Student: The target is sirohydrochlorin chelatase from Cyanophyceae, possibly just one domain of it.
Target sequence: MMSAYLLVSHGSRDPRPQVAMEELGQLVSAQLGNGKHLVGIAALELQPQPLYQQIQDFAGVALREGVKSLEIVPVFLLPGVHVMADIPEQIALAQQALGEDIIIHQHPHLGSHGDLVTLLSQQMATIPAETTILLAHGSRRPGSLEPIETIAAQLGAVTAYWAVAPSLESRIQALVAAGQTKVAILPYFLFTGGITDAIALSIERLKLQFPTVTFQLAAPLGASRELAEIIGDLLTSPLVETQGILN
Starting binder: MIRVRKGKDEDGEYYEIDLILKGVVIFHRARDDESLIESLKRRLTPEQLEEFLEKFEEDPENLDIEFDN

Structure prediction before any mutation:
């Protein structure tokens, strides 16, 4: 029995995230039934057409193959406005246009999966350090840092943020003042792009400022077999009620 | 655009069929020649299918073909 699965990303002006999303889609396709299913990728922003039209186009292909349901995973690490409002709105528009011809199911976003912490813990274990910093973008929106603080506590890491306090630089200054000489930086980002380039440059400056300290910057999560397995698990699990949803 | 490429995984050889539709990219695999041709009949014009079959017969082991739509 053929199924239809759609991975929805943010969208980016940098071509590297698109290449990574294509790789992820291919890995998910290979892992789910050896490529017999329809696996697509789409993006919320910076595409020739809005997401709901991308969903309609994918659904048209699925219907031609006799598929009557579409499973969607938001490929996002955090439950921001895009996950909580924009993607559900786009799905509702597509569902309205498609009527009863195909039923669209939205699954929990990637960052909600418990195995993500396991993956990060495995990456952390490969880097010898006295302290690991979990570095995320950060936001001033109330409550936005709590998922990141929870993950860091589970990893035994400390947090730093690119856009808000505590900054990467301020964390490193404090660790060095406390006598630390080996620091790992684990970026909580899906893909290499402009911000992770800026992070790498910032770390090169810190190496010059603190030449007796070893800094190791891990790669972003990237298009890996392990991440594709998590996505596949989200896509194929029975619909899970999210917090606050009543049946 | 429709792109057809030959690949190999742990279960053997396959044909990767990629559909690119105004920002959505769809990945699908066929595991034998009949399934590949059936899939392409649903997606290609008769002229495009004839062009594919000619190239497929000529060099099936190095298949990497694109069609604009």
């Amino acid at each position: 029995m053929m199924s239809a699965y759609l991975l929805v990303s943010h969208g980016s002006r940098d071509p590297r995230p698109q290449v990574a999303m294509e790789e992820l889609g291919q890995l998910v396709s290979a892992q789910l039934g050896n490529g017999k299913h329809l696996v697509g990728i789409a993006a919320l922003e910076l595409q020739p057409q809005p997401l709901y039209q991308q969903i309609q186009d994918f659904a048209g292909v699925a219907l031609r193959e006799g598929v009557k349901s579409l499973e969607i995973v938001p490929v996002f690490l955090l439950p921001g406005v895009h996950v909580m409002a924009d993607i559900p709105e786009q799905i509702a528009l597509a569902q309205q246009a498609l009527g009863e011809d195909i039923i669209i199911h939205q699954h929990p976003h990637l960052g909600s999966h418990g195995d993500l912490v396991t993956l990060l813990s495995q990456q952390m274990a490969t880097i010898p350090a006295e302290t690991t910093i979990l570095l995320a973008h950060g936001s001033r929106r109330p409550g936005s840092l709590e998922p990141i603080e929870t993950i860091a506590a589970q990893l035994g890491a400390v947090t730093a943020y690119w856009a808000v306090a505590p900054s990467l630089e301020s964390r490193i200054q404090a660790l060095v003042a406390a006598g630390q000489t080996k620091v790992a930086i684990l970026p909580y980002f899906l893909f290499t792009g402009g911000i992770t380039d800026a992070i790498a440059l910032s770390i090169e400056r810190l190496k010059l400022q603190f030449p007796t300290v070893t800094f190791q910057l891990a790669a972003p999560l990237g298009a890996s077999r392990e991440l594709a397995e998590i996505i596949g698990d989200l896509l194929t699990s029975p619909l899970v009620e999210t917090q606050g949803i009543l049946n | 655009m429709i792109r057809v490429r030959k690949g190999k995984d742990e279960d053997g050889e396959y044909y990767e069929i990629d559909l690119i539709l105004k920002g959505v990219v769809i990945f699908h695999r066929a595991r034998d020649d009949e399934s590949l041709i059936e899939s392409l009949k649903r997606r290609l014009t008769p002229e495009q299918l004839e062009e594919f079959l000619e190239k497929f017969e000529e060099d099936p082991e190095n298949l990497d073909i694109e069609f604009d739509n």
Everything said here about structure or binding comes from modelled complexes and the scores given to their interfaces, not from measurement. Take p.Ile26Leu first, in the binder's third strand. What does that single edit do?

Tutor: It is predicted to impair binding, so the starting design remains the running best. Ile26 packs against target Leu38, Phe58 and Val61, a greasy patch that suits a greasy side chain. With Leu26 the model no longer places the binder confidently, so there are no new contacts to read. Leucine is just as hydrophobic and the same size, so perhaps the shape of the side chain matters here.

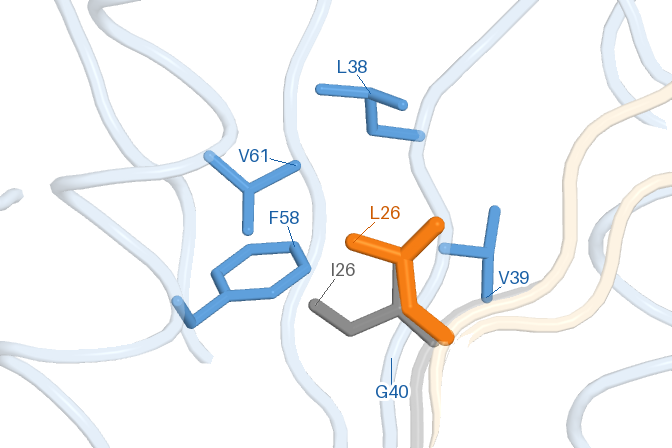
Close-up of p.Ile26Leu, with the old side chain in gray, the new one in orange and target residues Leu38, Val39, Gly40, Phe58 and Val61 in blue. The close-ups each come from a single predicted structure, whose polar contacts are dashed; the text goes by what most predictions agree on, which may be fewer bonds.

Student: Next, two edits on the second strand, made together: p.Glu16Asp and p.Asp18Tyr. How does the pair fare?

Tutor: The calculation sees no real difference, and the running best is kept. Residue 16 has no steady target contact as either Glu or Asp. Asp18 only just reaches target Gln26, whereas Tyr18 packs against it and hydrogen-bonds to it. Meanwhile Ile26 loses its packing on target Leu38, His28 on Lys36 and Arg29 on Ala30. The gain at Gln26 may be offset by those losses.

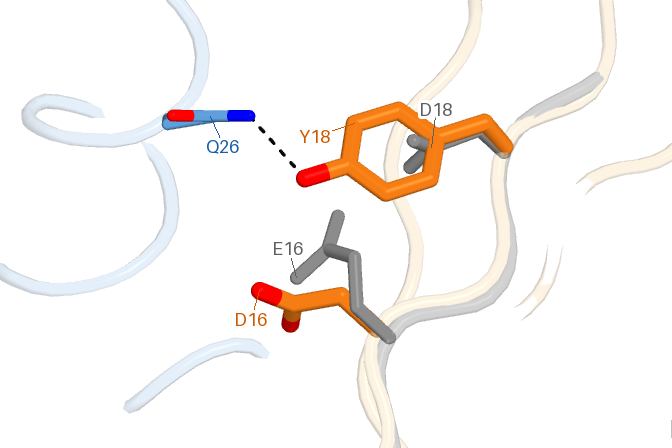
Close-up of p.Glu16Asp and p.Asp18Tyr, with target residue Gln26.

Student: What about p.Val25Gln, one edit on the third strand?

Tutor: It is predicted to be tolerated: binding comes out about the same, and the running best does not change. Val25 pairs backbone to backbone with target Ile41 and packs on it. Gln25 keeps both contacts and adds packing on Glu22, while Arg29 elsewhere loses its packing on Ala30. The backbone pairing doesn't depend on the side chain's polarity, which may be why the swap costs so little.

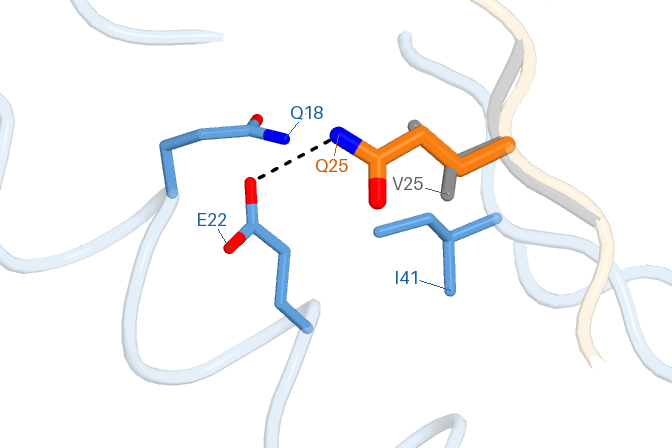
Close-up of p.Val25Gln, with target residues Gln18, Glu22 and Ile41.

Student: Now three edits together: p.Gly7Lys on the first strand, p.Ile17Val on the second and p.Ala30Phe on the third. What happens?

Tutor: This variant is predicted to improve binding, and all three edits carry forward into the new running best. Yet none of the three residues steadily touches the target, before or after. The changes appear elsewhere on the binder: Arg3 forms a salt bridge with target Glu22, Glu16 packs on Gln26, and Asp18 hydrogen-bonds to Gln26. Ile26 loses its packing on Leu38, and His28 on Lys36. The edits may act indirectly, through the binder's own fold, but the contacts can't say which of them matters.

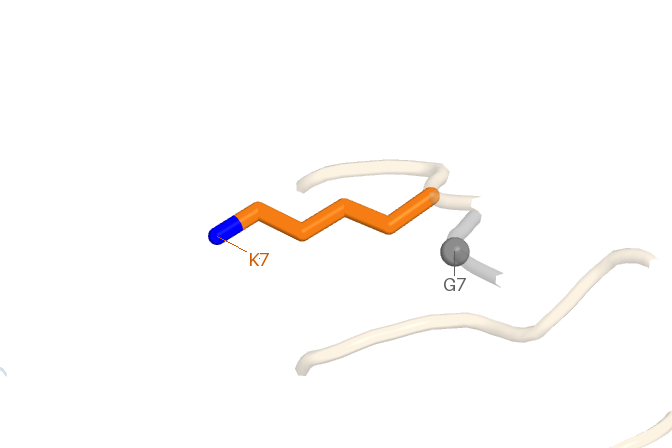
Close-up of p.Gly7Lys, with no target residue near enough to be drawn.

Student: From that design, try p.Arg29Ala on the third strand with p.Arg42Lys on the first helix. Does the pair help or hurt?

Tutor: It is predicted to bind far worse, so both edits are dropped. Arg29 is busy: its side chain hydrogen-bonds to the backbone of target Gln26 and packs on Ala30, and its backbone pairs with Gly35. Arg42 packs on target Glu65 and forms a salt bridge with it. In the variant, neither position has a reliable modelled placement. Alanine gives up arginine's length and charge, a likely cost, but Lys42 changes at the same time, so the blame can't be assigned.

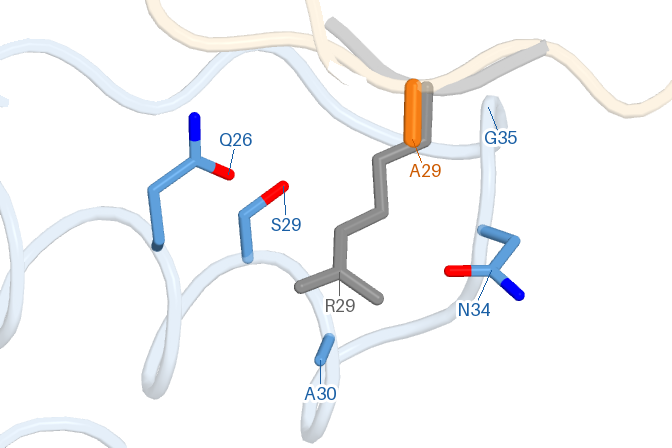
Close-up of p.Arg29Ala, with the variant laid onto the earlier design's pose and target residues Gln26, Ser29, Ala30, Asn34 and Gly35 drawn.

Student: Back to position 26, this time with p.Ile26Met alone. Does methionine suit the spot?

Tutor: It is disfavored by the calculation, and Ile26 stays. In the running best, Ile26 packs on target Phe58 and Val61; Met26 packs on Leu38 instead. Other contacts go too: the salt bridge from Arg3 to Glu22, the packing of Glu16 on Gln26, and the hydrogen bond from the backbone of Leu21 to Gln49. Methionine is hydrophobic as well, so greasiness alone seems not to be enough here.

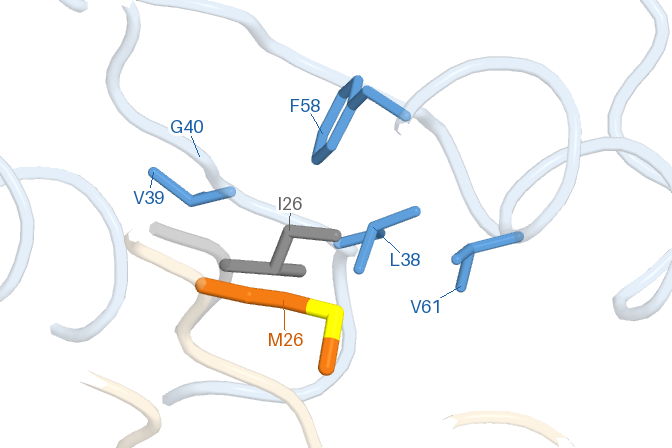
Close-up of p.Ile26Met, with target residues Leu38, Val39, Gly40, Phe58 and Val61.

Student: Next come p.Lys22Asp and p.Gly23Asp, in the loop between the second and third strands, plus p.Leu36Ile on the first helix. What is the verdict on the three?

Tutor: Together they are predicted to be strongly damaging, and the running best stands. Lys22 packs on target Gln49, and its backbone hydrogen-bonds to the same residue. Gly23 sits close to Ile41, Gln47, Pro48 and Gln54 without firm contact, and Leu36 has no steady target contact. The variant has no trustworthy pose at any of the three positions. Two new acids in a short loop put like charges side by side, which may contribute, though the edits are not separated.

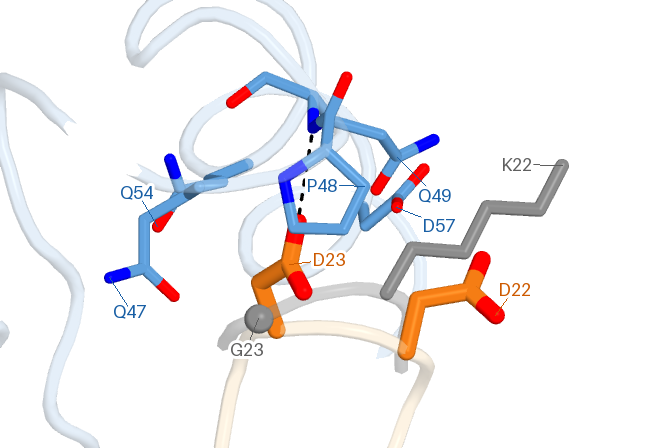
Close-up of p.Lys22Asp and p.Gly23Asp, with target residues Gln47, Pro48, Gln49, Gln54 and Asp57.

Student: And p.Leu19Ile, a single edit on the second strand?

Tutor: It is superior by the score, and Ile19 joins the running best. The residue itself hardly changes its role, as both versions only graze target Val61. Elsewhere, Leu21 now packs on target Asp57 and Ile26 regains its packing on Leu38, while the backbone of Leu21 loses its hydrogen bond to Gln49. The direct contacts don't explain the gain.

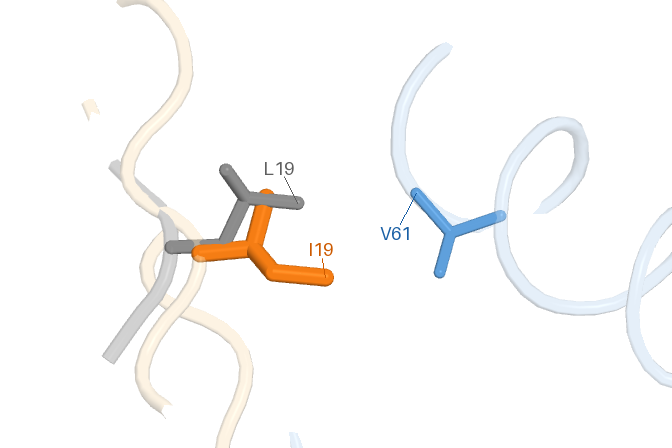
Close-up of p.Leu19Ile, with target residue Val61.

Student: Three more at once: p.Leu21Phe on the second strand, with p.Val24Ala and p.Arg29Glu on the third. How do they do?

Tutor: The variant is predicted to bind far worse, and none of its edits is kept. Leu21 packs on target Asp57. Val24 lies near Leu6, Ile41, Gln54, Asp57 and Phe58 but only lightly. Arg29 packs on Ser29 and Ala30 and pairs through its backbone with Gly35. All three positions lose a confident placement. Glu29 reverses a charge, Ala24 is smaller and Phe21 is bulkier; any of these could hurt, and the result doesn't say which does.

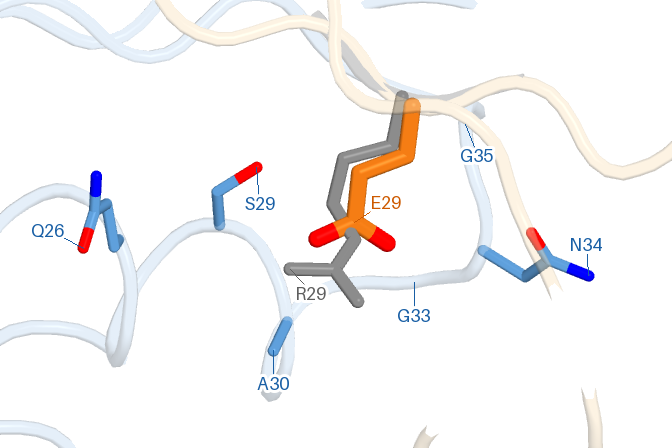
Close-up of p.Arg29Glu, with target residues Gln26, Ser29, Ala30, Gly33, Asn34 and Gly35.

Student: p.Glu16Asp returns, now by itself on the current design. What does it do?

Tutor: It is predicted to be advantageous, and Asp16 is carried forward. That is surprising from the contacts: Glu16 packs on target Gln26 and hydrogen-bonds to it, while the shorter Asp16 only just reaches it. Arg29 also loses its packing on Ala30. The contacts do not account for the improvement. The same edit alongside Tyr18 made no real difference in the starting design, so its effect may depend on its surroundings.

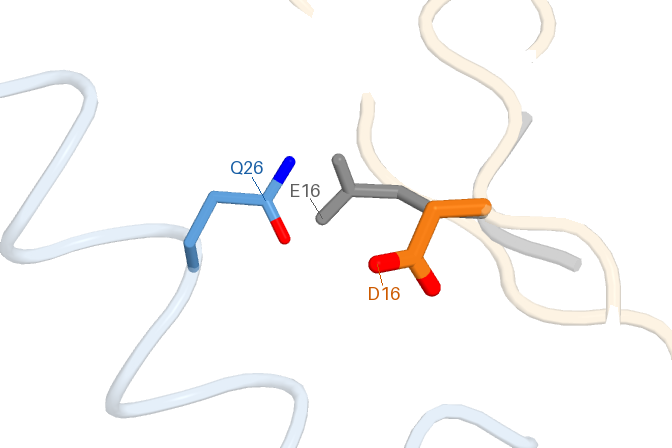
Close-up of p.Glu16Asp, with target residue Gln26.

Student: On the first helix, consider p.Ser39Asp alone. How does it come out?

Tutor: It is predicted to impair binding severely, so Ser39 stays. Ser39 hydrogen-bonds to target Glu65; Asp39 instead sets a negative charge close to that negative residue, and repulsion is the likely reason. Val24 gains packing on Phe58 and Phe27 on Gly40, but His28 loses its contacts with Lys36, and Arg29 loses its backbone pairing with Gly35.

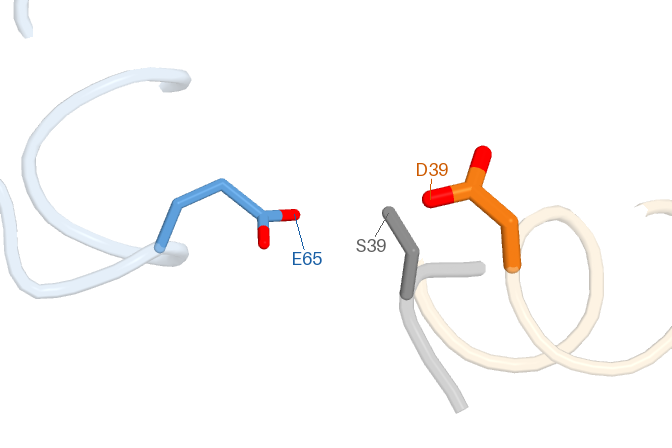
Close-up of p.Ser39Asp, with target residue Glu65.

Student: What if the loop residue Lys22 becomes glutamine, p.Lys22Gln, with nothing else altered?

Tutor: The edit is predicted to be neutral, and the running best keeps Lys22. Both side chains pack on target Gln49, and in both cases the residue's backbone hydrogen-bonds to it. Evidently the positive charge isn't essential here, perhaps because the partner is uncharged.

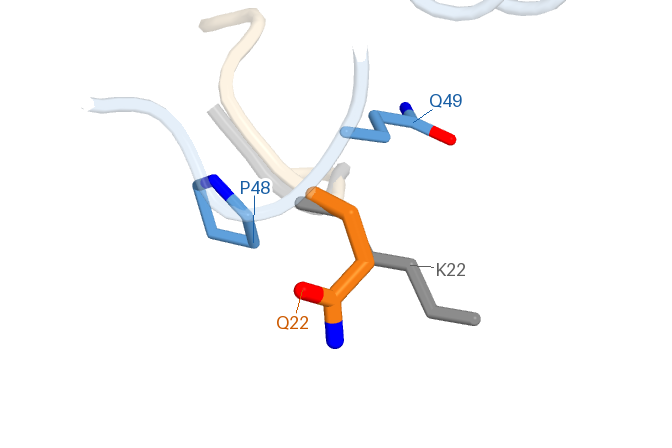
Close-up of p.Lys22Gln, with target residues Pro48 and Gln49.

Student: Now p.Asp18Glu on the second strand, p.Arg29Lys on the third and p.Arg43Ser on the first helix, all together. Where does that land?

Tutor: Far behind: the variant is predicted to bind much worse, and all three edits are set aside. Asp18 hydrogen-bonds to target Gln26, but Glu18 brings its negative charge near Glu22. Arg29 packs on Gly35 and pairs with it through the backbone, whereas Lys29 has only loose contacts. Arg43 lies lightly against Val61 and Arg64, and Ser43 only brushes Arg64. Some contacts appear elsewhere, including a hydrogen bond from Asp16 to Gln26, and others vanish, including the backbone bond from Lys22 to Gln49. Like charges at Glu22 may play a part, but the three edits can't be told apart.

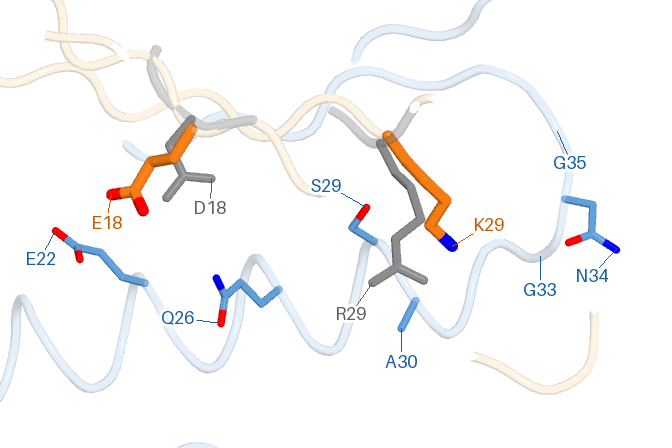
Close-up of p.Asp18Glu and p.Arg29Lys, with target residues Glu22, Gln26, Ser29, Ala30, Gly33, Asn34 and Gly35.

Student: Two third-strand edits next, p.Val25Leu and p.Arg29Phe. What does the model make of them?

Tutor: It strongly disfavors the pair, and the running best is unchanged. Leu25 keeps the backbone pairing and packing on target Ile41 and adds packing on Glu22. Phe29 packs on Asn34 and Gly35 but lacks the backbone pairing that Arg29 makes with Gly35. Phenylalanine also has no charge and little capacity for polar contacts, a plausible weakness, though Leu25 isn't cleared by this result.

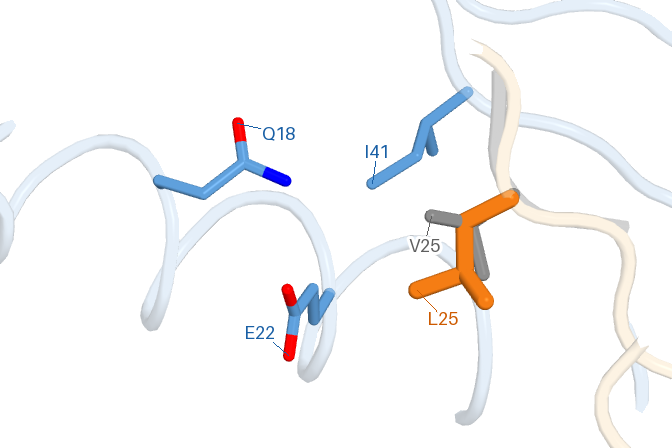
Close-up of p.Val25Leu, with target residues Gln18, Glu22 and Ile41.

Student: Then p.Leu21Met on the second strand with p.Arg42Tyr on the first helix. Better or worse?

Tutor: Worse, by the prediction, and neither edit is adopted. Met21 still packs on target Asp57, as Leu21 does. Arg42 packs on Arg64, hydrogen-bonds to it through both backbone and side chain, and forms a salt bridge with Glu65. Tyr42 keeps the packing and the backbone bond only. Tyrosine carries no positive charge for Glu65, which probably counts against it, but this pair alone can't prove that.

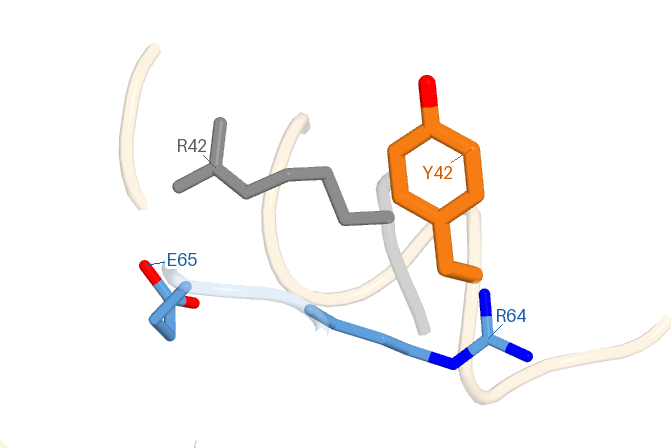
Close-up of p.Arg42Tyr, with target residues Arg64 and Glu65.

Student: So what does p.Arg42Asn do as the only edit?

Tutor: It is predicted to impair binding, and Arg42 stays. Asn42 only grazes target Arg64, and the salt bridge with Glu65 is gone. Here the cost belongs to position 42 itself. Asparagine is shorter and uncharged, so losing the charge pair is the likeliest reason.

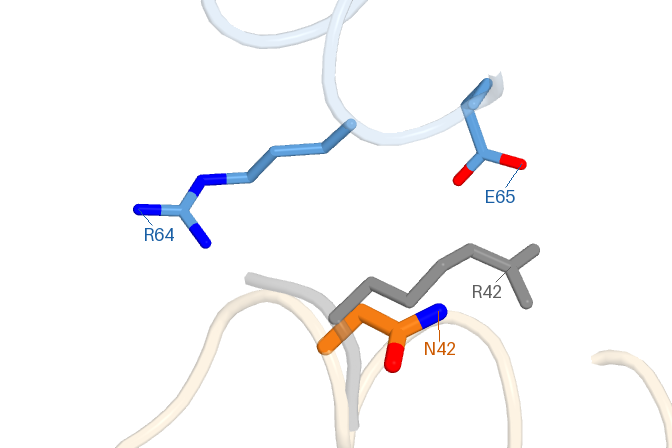
Close-up of p.Arg42Asn, with target residues Arg64 and Glu65.

Student: Two neighbors on the third strand now change together, p.Phe27Val and p.His28Gln. What follows?

Tutor: The pair is favored by the calculation, and both edits enter the running best. Val27 keeps the backbone pairing with target Val39 and the packing on Gly25, Gln26 and Val39, but gives up Glu22 and Ile41. His28 packs on Met2, Lys36 and Leu38 and its side chain bonds to the backbone of Lys36; Gln28 swaps all that for a side-chain bond to the backbone of Gly35. Elsewhere, Asp9, Glu10 and Asp11 all form salt bridges with target Arg225, while Val25, Arg29 and Ser39 each lose a contact. The new charge pairs may outweigh the losses, but the two edits share the credit.

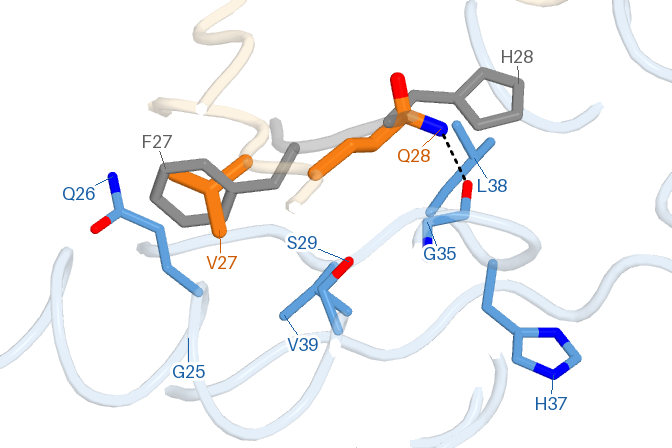
Close-up of p.Phe27Val and p.His28Gln, with target residues Gly25, Gln26, Ser29, Gly35, His37, Leu38 and Val39.

Student: And p.Asp9Gln in the loop after the first strand, p.Leu21Val on the second strand and p.Ile26His on the third, as one variant?

Tutor: It is predicted to be severely damaging, so the running best holds. Asp9 forms a salt bridge with target Arg225, Leu21 packs on Asp57, and Ile26 packs on Phe58 and Val61. None of the replacements has a confident placement. Gln9 lacks the negative charge, and His26 is more polar than its greasy surroundings favor; either could contribute, but they are not separated.

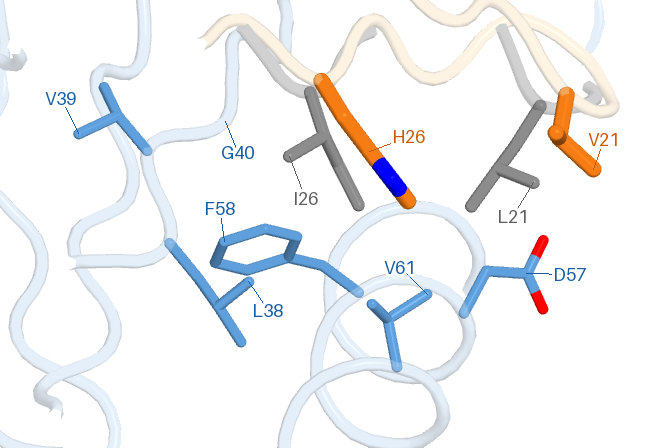
Close-up of p.Leu21Val and p.Ile26His, with target residues Leu38, Val39, Gly40, Asp57, Phe58 and Val61.

Student: That was the last variant. Which design ends up ahead?

Tutor: The one holding Lys7, Asp16, Val17, Ile19, Val27, Gln28 and Phe30. It is predicted to bind far better than the start, with a confidently modelled interface.
Final binder: MIRVRKKKDEDGEYYDVDIILKGVVIVQRFRDDESLIESLKRRLTPEQLEEFLEKFEEDPENLDIEFDN

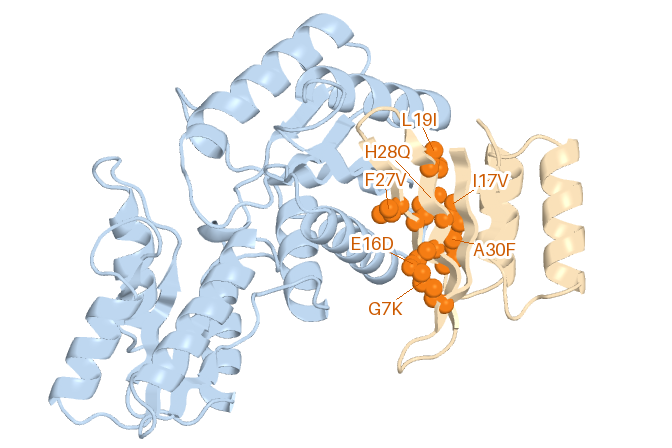
The whole final complex, with the target in pale blue, the binder in pale orange and the side chains that differ from the start as orange spheres.

Student: So what does this target want from a binder?

Tutor: The predictions favor a third strand that pairs with the target's edge, where binder residues 25, 27 and 29 meet target Ile41, Val39 and Gly35 through their backbones. Position 25 accepts Val or Gln. Valine at 27 and glutamine at 28 are favored as a pair.

Position 26 faces Phe58 and Val61 and favors isoleucine: Leu and Met each do worse alone, and His appears in a variant that fails badly. Arginine looks best at 29, since Ala, Glu, Lys and Phe all appear in much worse variants, though never alone. At 42, arginine suits Glu65; Asn is worse by itself, and Lys and Tyr appear in losing combinations. Arg43 also forms a salt bridge with Glu65 in the final model, but its own value isn't isolated.

Keep acids away from Glu65: Asp39 alone is heavily penalized, so a small polar serine is the safer choice there. Acids fit better in the loop at 9 to 11, facing Arg225, although no edit tests that cleanly. On the second strand, Asp16 is favored in the later design, and Asp18 can bond to Gln26, while Glu18 sits uncomfortably near Glu22. In the loop at 22, Lys and Gln serve equally well beside Gln49; Asp appears only in a failing group.

Finally, don't judge an edit by its contacts alone. Ile19 and Asp16 are both predicted to help without gaining any firm contact of their own.